Design review of a nanobody against a putative Se/S carrier protein-like domain-containing protein

Target, from Sporomusaceae, possibly one domain of the protein: MTAGVKSSGTEHYDWLISFASVHQAIKAEKILVQAGIKVTAMPTPREIDISCGQCLLIAAGDEAAAFKLFAAGQVRWAKLYRRTLAQGPGGPVKIYERVSENTQL

Starting nanobody: DVQLVESGGGLVQPGGSLRLSCVASGFTVSDVTIGWVRQAPGKGLEWVSEISTGGTTRYADSVKGRFAISRDNAKNTLYLQMNRLKPEDTAVYYCARGESSGRIFFYAGQGTQVTVSS

The two are predicted to dock like this:
Amino acid sequence: MTAGVKSSGTEHYDWLISFASVHQAIKAEKILVQAGIKVTAMPTPREIDISCGQCLLIAAGDEAAAFKLFAAGQVRWAKLYRRTLAQGPGGPVKIYERVSENTQL
Amino acid sequence: DVQLVESGGGLVQPGGSLRLSCVASGFTVSDVTIGWVRQAPGKGLEWVSEISTGGTTRYADSVKGRFAISRDNAKNTLYLQMNRLKPEDTAVYYCARGESSGRIFFYAGQGTQVTVSS
């Protein structure tokens, strides 16, 4: 149900982070790996952004550490989404909520 | 930018009815699959209903026969008619934009609270 994510409380979710460019996503991934934070790279879902860029997935509970590292490394992240699995008519669906947007770029 | 603004929630007694509205901007509601998700207190998100670009409607088993989704393309607005409401329908309801396969949904609105209580 929550493949590749940590459970937190009564809701199973993870975080999807988009970036100003693919270059920024690669930089962010390297920073997170070096800090020992589990991260998965994936193509940005079309419904979230029309770009063909790359997003990063991180577990629930890792967001505070990740964004602190991004600030220190001057990573230009763009949007933060909470990703939740739910049951749809043909099986599991993924539901994304935009929680934050980087307005300081 | 995409905006989804939900309204029409409130407090009703079991067996009552409400109609939720979702005004969309930044896209045309008839160009995408669009629907409703909800989150009950202390629970995860639940997909509720959707209407496809072609007008086909689908519903979660828990609401089938009681809820009716529709849209008004001239007003760029999605509706959810909720009848025979039960305490289990108590939740924040969000309007969600999806894709034609129904596997991915996105919401960004504040939602509208529906409370069903005797």

The site centers on the target strand from Val93 to Arg98 and a loop carrying Glu47 and Ile48. Binder residues 103 to 107 pair with the strand through backbone hydrogen bonds, while the framework rests against target Thr84, Gly88, Pro89 and Ile95. Numbering is sequential along each chain, not an antibody scheme.

All structures and outcomes here are computed predictions, not laboratory measurements. Each step makes substitutions in the incumbent, the best binder so far, and is judged against it.

Step 1 changes arginine 58 to lysine and isoleucine 104 to threonine, leaving predicted affinity about the same. Lys58 still lies against target Pro89, and Thr104 keeps target Tyr96 while also reaching Glu47. The starting design stays.

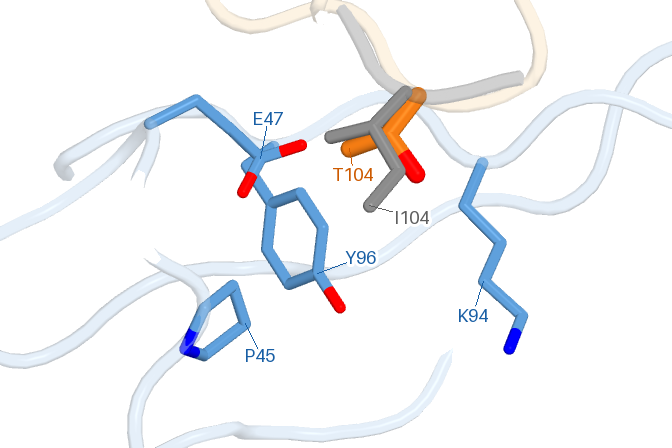
Isoleucine 104 to threonine near target Glu47 and Tyr96, with the old side chain gray, the new one orange and target residues blue. The close-ups each come from a single predicted structure, whose polar contacts are dashed; the discussion ignores those that don't recur across predictions.

Step 2, tyrosine 107 to arginine, is predicted to improve binding. A hydrogen bond to target Glu97 becomes a salt bridge, while the backbone bond to Tyr96 and packing against Ile95 persist. Binder Phe106 also gains contact with target Glu47. The charge pairing plausibly helps, despite the nearby positive charge of target Arg82. This design becomes the incumbent.

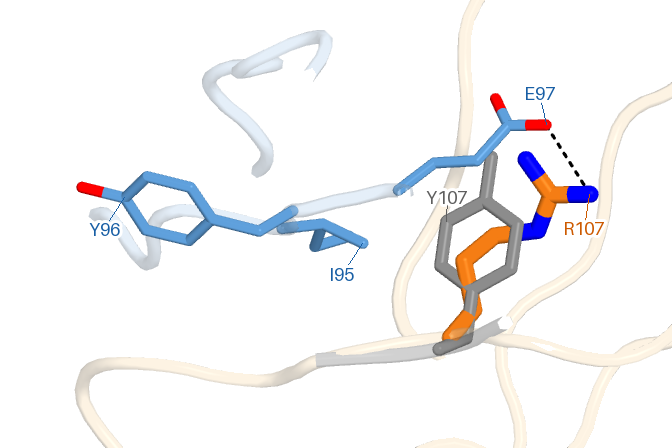
Tyrosine 107 to arginine beside target Ile95, Tyr96 and Glu97.

In step 3, arginine 58 to tyrosine with arginine 107 to tyrosine is predicted to bind far worse. The binder cannot be placed reliably. Tyr107 gives up the salt bridge but docks in the starting design, which suggests that tyrosine is also a poor replacement for Arg58 beside target Pro89.

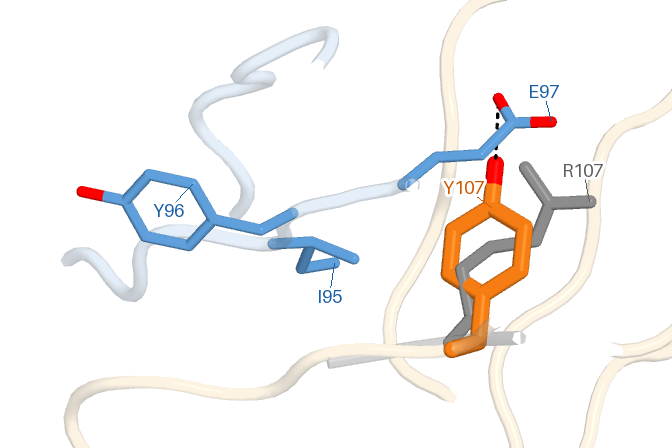
Arginine 107 to tyrosine beside target Ile95, Tyr96 and Glu97.

Step 4 combines phenylalanine 105 to arginine with arginine 107 to glutamine, and predicted affinity is far lower. No dependable complex emerges. The pair removes a ring lying against target Val93 and the charge facing Glu97, and either loss could matter.

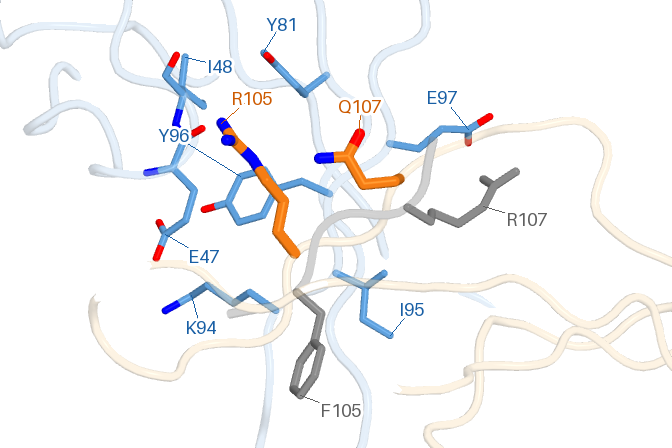
Phenylalanine 105 to arginine and arginine 107 to glutamine, overlaid on the incumbent's pose along target Lys94 to Glu97.

Step 5, phenylalanine 106 to tyrosine with arginine 107 to leucine, is predicted to bind about as well as the incumbent, which stays. Tyr106 adds a hydrogen bond to target Glu47. Leu107 loses the salt bridge but preserves the packing and backbone bond, and binder Gln39 loses its hydrogen bond to target Glu11. Gains and losses may cancel, or the charge at 107 may be dispensable.

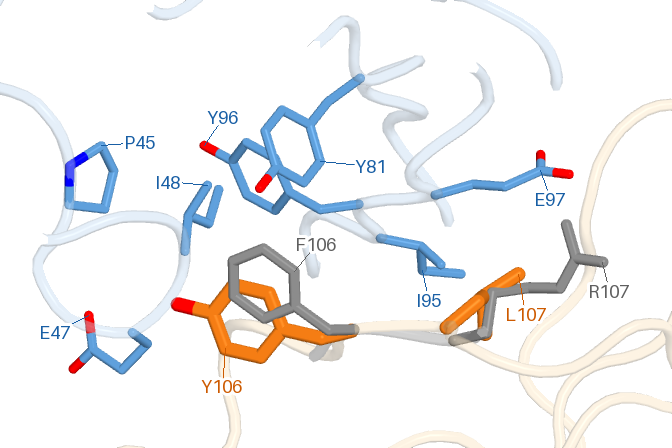
Phenylalanine 106 to tyrosine and arginine 107 to leucine among target Glu47, Ile48, Tyr96 and Glu97.

Step 6 makes isoleucine 104 to threonine alone, with predicted binding essentially unchanged. Either branched side chain rests on target Tyr96, so the position apparently need not be strictly hydrophobic. Contact with target Glu47 passes from binder Glu99 to binder Arg97. The substitution is not kept.

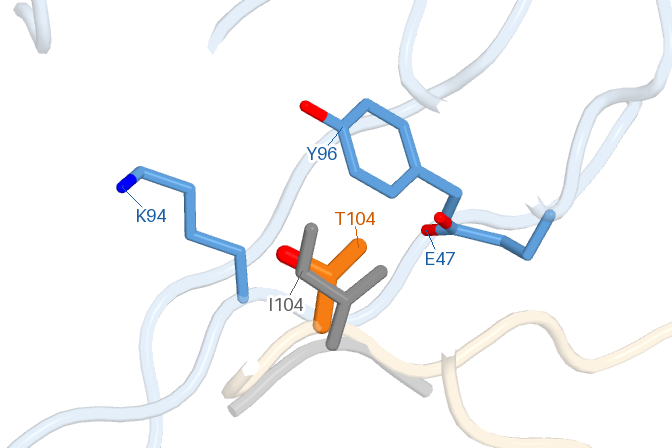
Isoleucine 104 to threonine near target Glu47, Lys94 and Tyr96.

Step 7, glutamate 99 to asparagine with glycine 102 to tyrosine, is predicted to weaken binding. Asn99 replaces a like-charge approach to target Glu47 with a hydrogen bond, and Tyr102, like glycine, only grazes target Val93. Neither contact explains the decline, although binder Gln39 again loses its bond to target Glu11.

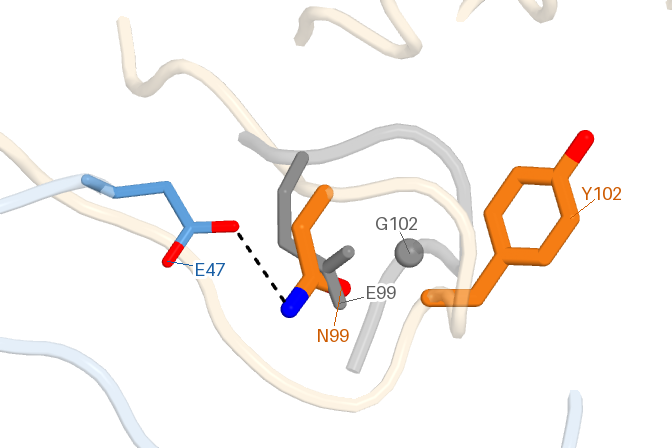
Glutamate 99 to asparagine and glycine 102 to tyrosine, with target Glu47.

Phenylalanine 105 to glutamate, in step 8, is predicted to impair binding severely. The binder no longer docks convincingly. Phe105 covers target Val93 and bonds through its backbone to Lys94 and Tyr96, and a carboxylate is probably costly to bury there.

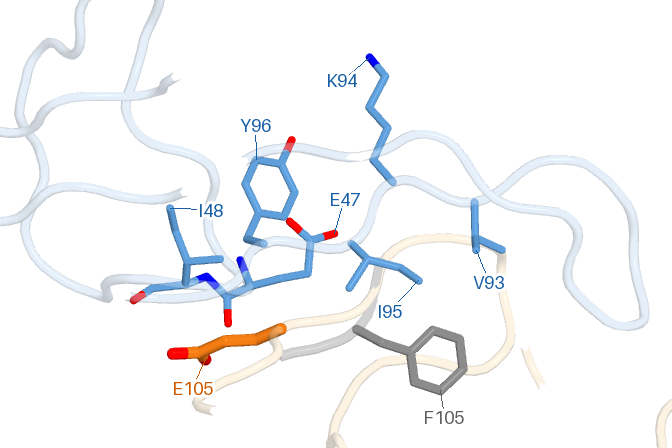
Phenylalanine 105 to glutamate along target Val93 to Tyr96.

With arginine 103 to valine and phenylalanine 105 to isoleucine, the step 9 design is predicted to bind far worse. Its placement is uncertain. Both original residues make backbone bonds to target Lys94. Hydrophobicity alone may be insufficient at 105, but Val103 could equally be responsible.

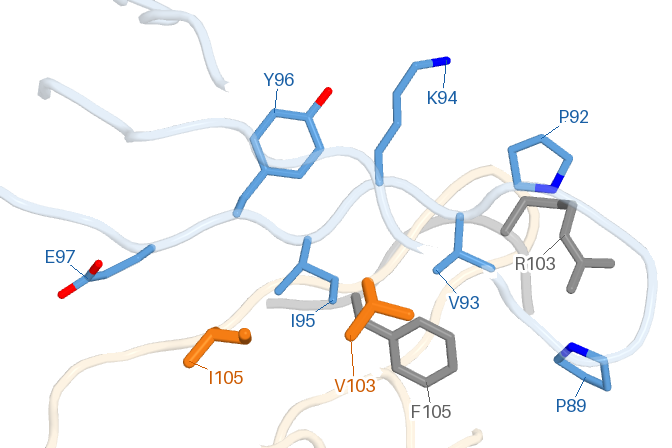
Arginine 103 to valine and phenylalanine 105 to isoleucine, overlaid on the incumbent's pose along target Pro92 to Glu97.

Step 10 changes phenylalanine 106 to glutamine, and predicted affinity is lower. The ring contacts target Glu47, Ile48 and Tyr96, whereas glutamine retains only Ile48. A slender polar side chain seems to fill this space poorly.

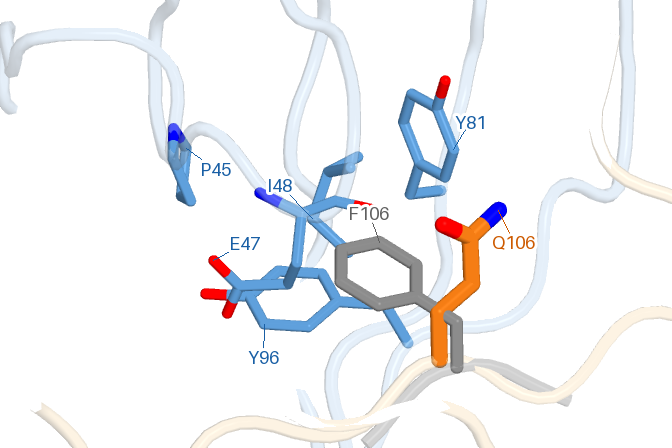
Phenylalanine 106 to glutamine among target Glu47, Ile48, Tyr81 and Tyr96.

Step 11, glycine 102 to phenylalanine, is predicted to impair binding. Glycine brushes target Val93, and the new ring finds no lasting partner. The contacts say little about why, though bulk might disturb the binder's loop.

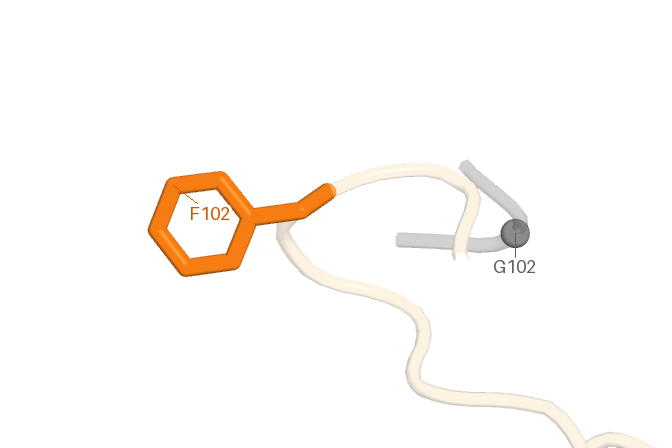
Glycine 102 to phenylalanine, with the old binder overlaid on the new pose and no target residue close enough to draw.

In step 12, arginine 103 to asparagine with arginine 107 to tyrosine is predicted to weaken binding greatly. There is no trustworthy arrangement to inspect. The salt bridge to target Glu97 is forfeited, and since the starting design docks with Tyr107, replacing Arg103 may also unsettle the pairing with target Lys94 in this setting.

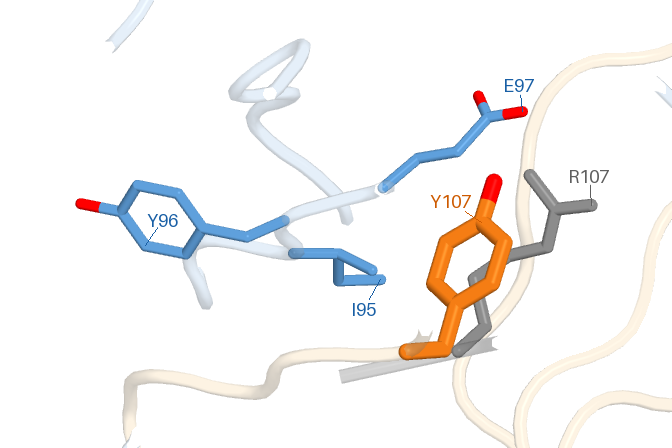
Arginine 107 to tyrosine next to target Ile95, Tyr96 and Glu97.

Step 13 pairs glutamate 99 to arginine with glycine 102 to alanine, and predicted affinity holds roughly level. Arg99 forms a salt bridge with target Glu47 and touches Arg46, while Ala102 has no consistent contact. The better charge match brings no net benefit in this pair, and the incumbent stays.

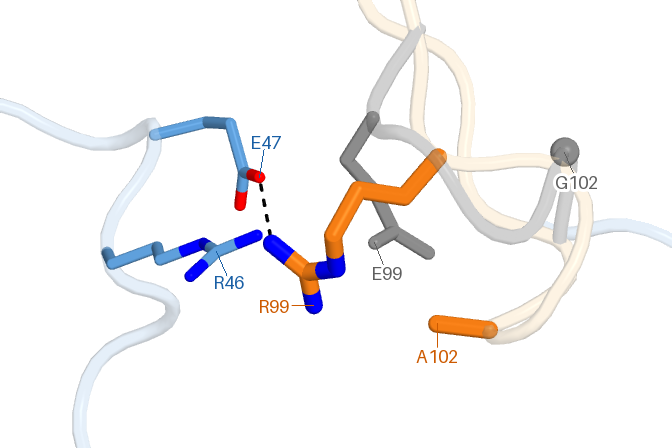
Glutamate 99 to arginine and glycine 102 to alanine, with target Arg46 and Glu47.

Glycine 102 to tryptophan, in step 14, is predicted to bind worse. The faint contact with target Val93 disappears and nothing stable replaces it. As with the other aromatics here, the cost may lie in loop shape.

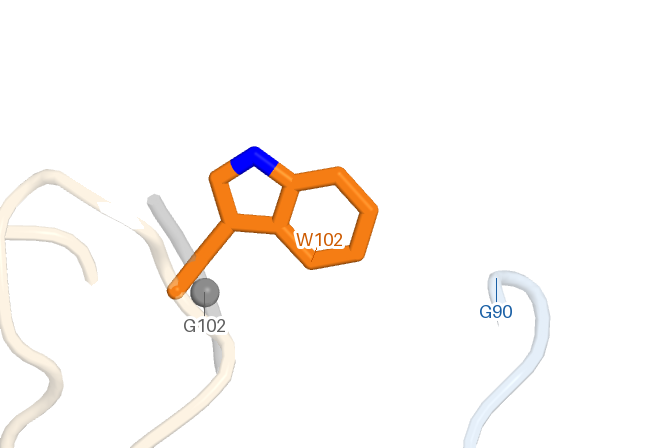
Glycine 102 to tryptophan near target Gly90.

Step 15, arginine 103 to asparagine with isoleucine 104 to aspartate, is predicted to strengthen binding greatly. Asn103 gives up the backbone bond to target Lys94, but Asp104 hydrogen bonds to that residue's backbone and lies against both Lys94 and Tyr96. Binder Ser100 gains hydrogen bonds to target Glu47 as binder Glu99 stops pressing against it, and Phe105 shifts from target Val93 to Ile95. The loop appears to reseat, though neither substitution can be credited alone. Both join Arg107 in the new incumbent.

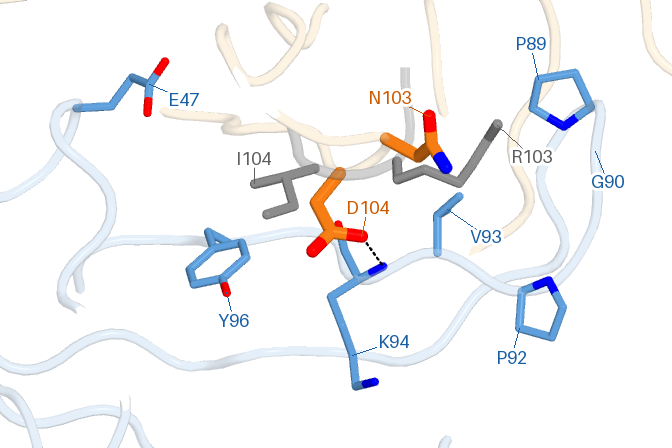
Arginine 103 to asparagine and isoleucine 104 to aspartate near target Glu47, Val93, Lys94 and Tyr96.

Step 16 changes phenylalanine 106 to tyrosine, and predicted affinity is far lower. The ring keeps target Glu47, Ile48 and Tyr96 but loses Tyr81, and the hydrogen bond of step 5 is absent. The reseated loop may leave less room for a hydroxyl that the earlier setting tolerates.

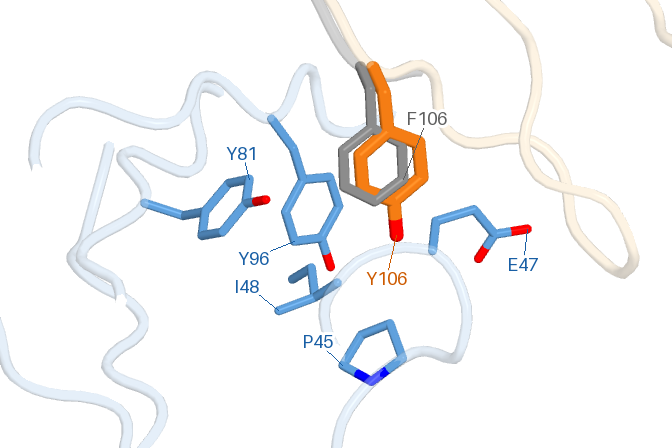
Phenylalanine 106 to tyrosine among target Glu47, Ile48, Tyr81 and Tyr96.

Step 17, serine 100 to histidine with aspartate 104 to methionine, is predicted to bind much worse. His100 only skims target Arg46 and Glu47, where serine makes hydrogen bonds. Met104 contacts target Pro45 and Tyr96 but loses the bond to Lys94, and neighboring binder residues resume their earlier contacts. The lost polar bonds are a likely cause, with each substitution's share unresolved.

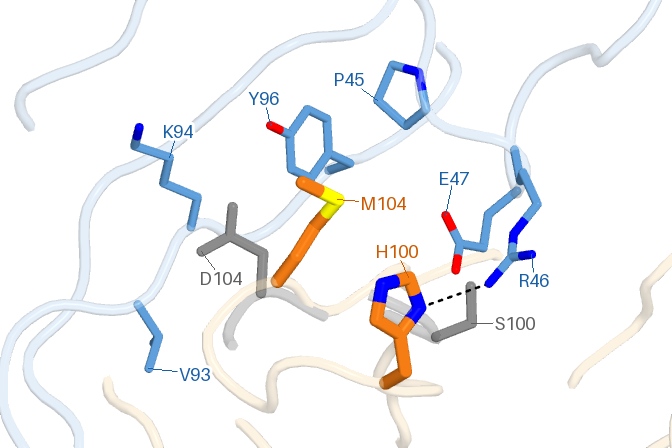
Serine 100 to histidine and aspartate 104 to methionine near target Arg46, Glu47, Lys94 and Tyr96.

In step 18, phenylalanine 106 to isoleucine is predicted to impair binding sharply. No reliable binding geometry remains. A shorter, branched side chain probably cannot span target Glu47, Ile48, Tyr81 and Tyr96 as the flat ring does.

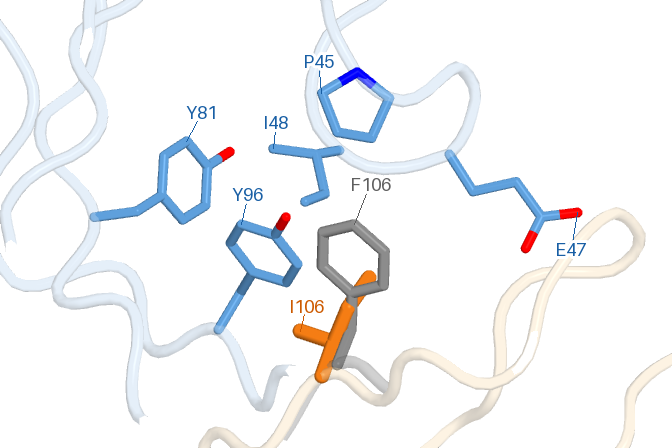
Phenylalanine 106 to isoleucine among target Glu47, Ile48, Tyr81 and Tyr96.

The best design comes from step 15 and carries arginine 103 to asparagine, isoleucine 104 to aspartate and tyrosine 107 to arginine. It is predicted to bind far better than the start, with moderate confidence in its interface.

Final sequence: DVQLVESGGGLVQPGGSLRLSCVASGFTVSDVTIGWVRQAPGKGLEWVSEISTGGTTRYADSVKGRFAISRDNAKNTLYLQMNRLKPEDTAVYYCARGESSGNDFFRAGQGTQVTVSS

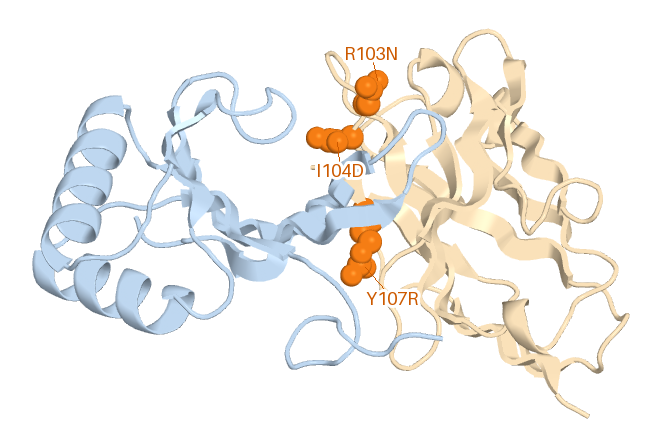
The final complex, with the target pale blue, the binder pale orange and side chains that differ from the start as orange spheres.

The predictions favor a binder whose residues 104 to 107 run along target Lys94 to Glu97, supported by framework Leu45, Trp47 and Arg58. They prefer phenylalanine at 105 against the strand, and at 106 among target Ile48, Tyr81 and Tyr96. Around these rings they favor polar partners: Ser100 bonding to target Arg46 and Glu47, Asp104 (together with Asn103) at target Lys94, and Arg107 facing target Glu97, although leucine at 107 is tolerated in one pairing.

They argue against glutamate at 105, large aromatics at 102, probably tyrosine at 58, and replacing Ser100 and Asp104 together with bulkier residues. At 106 they disfavor glutamine, isoleucine and, in the final loop, even tyrosine.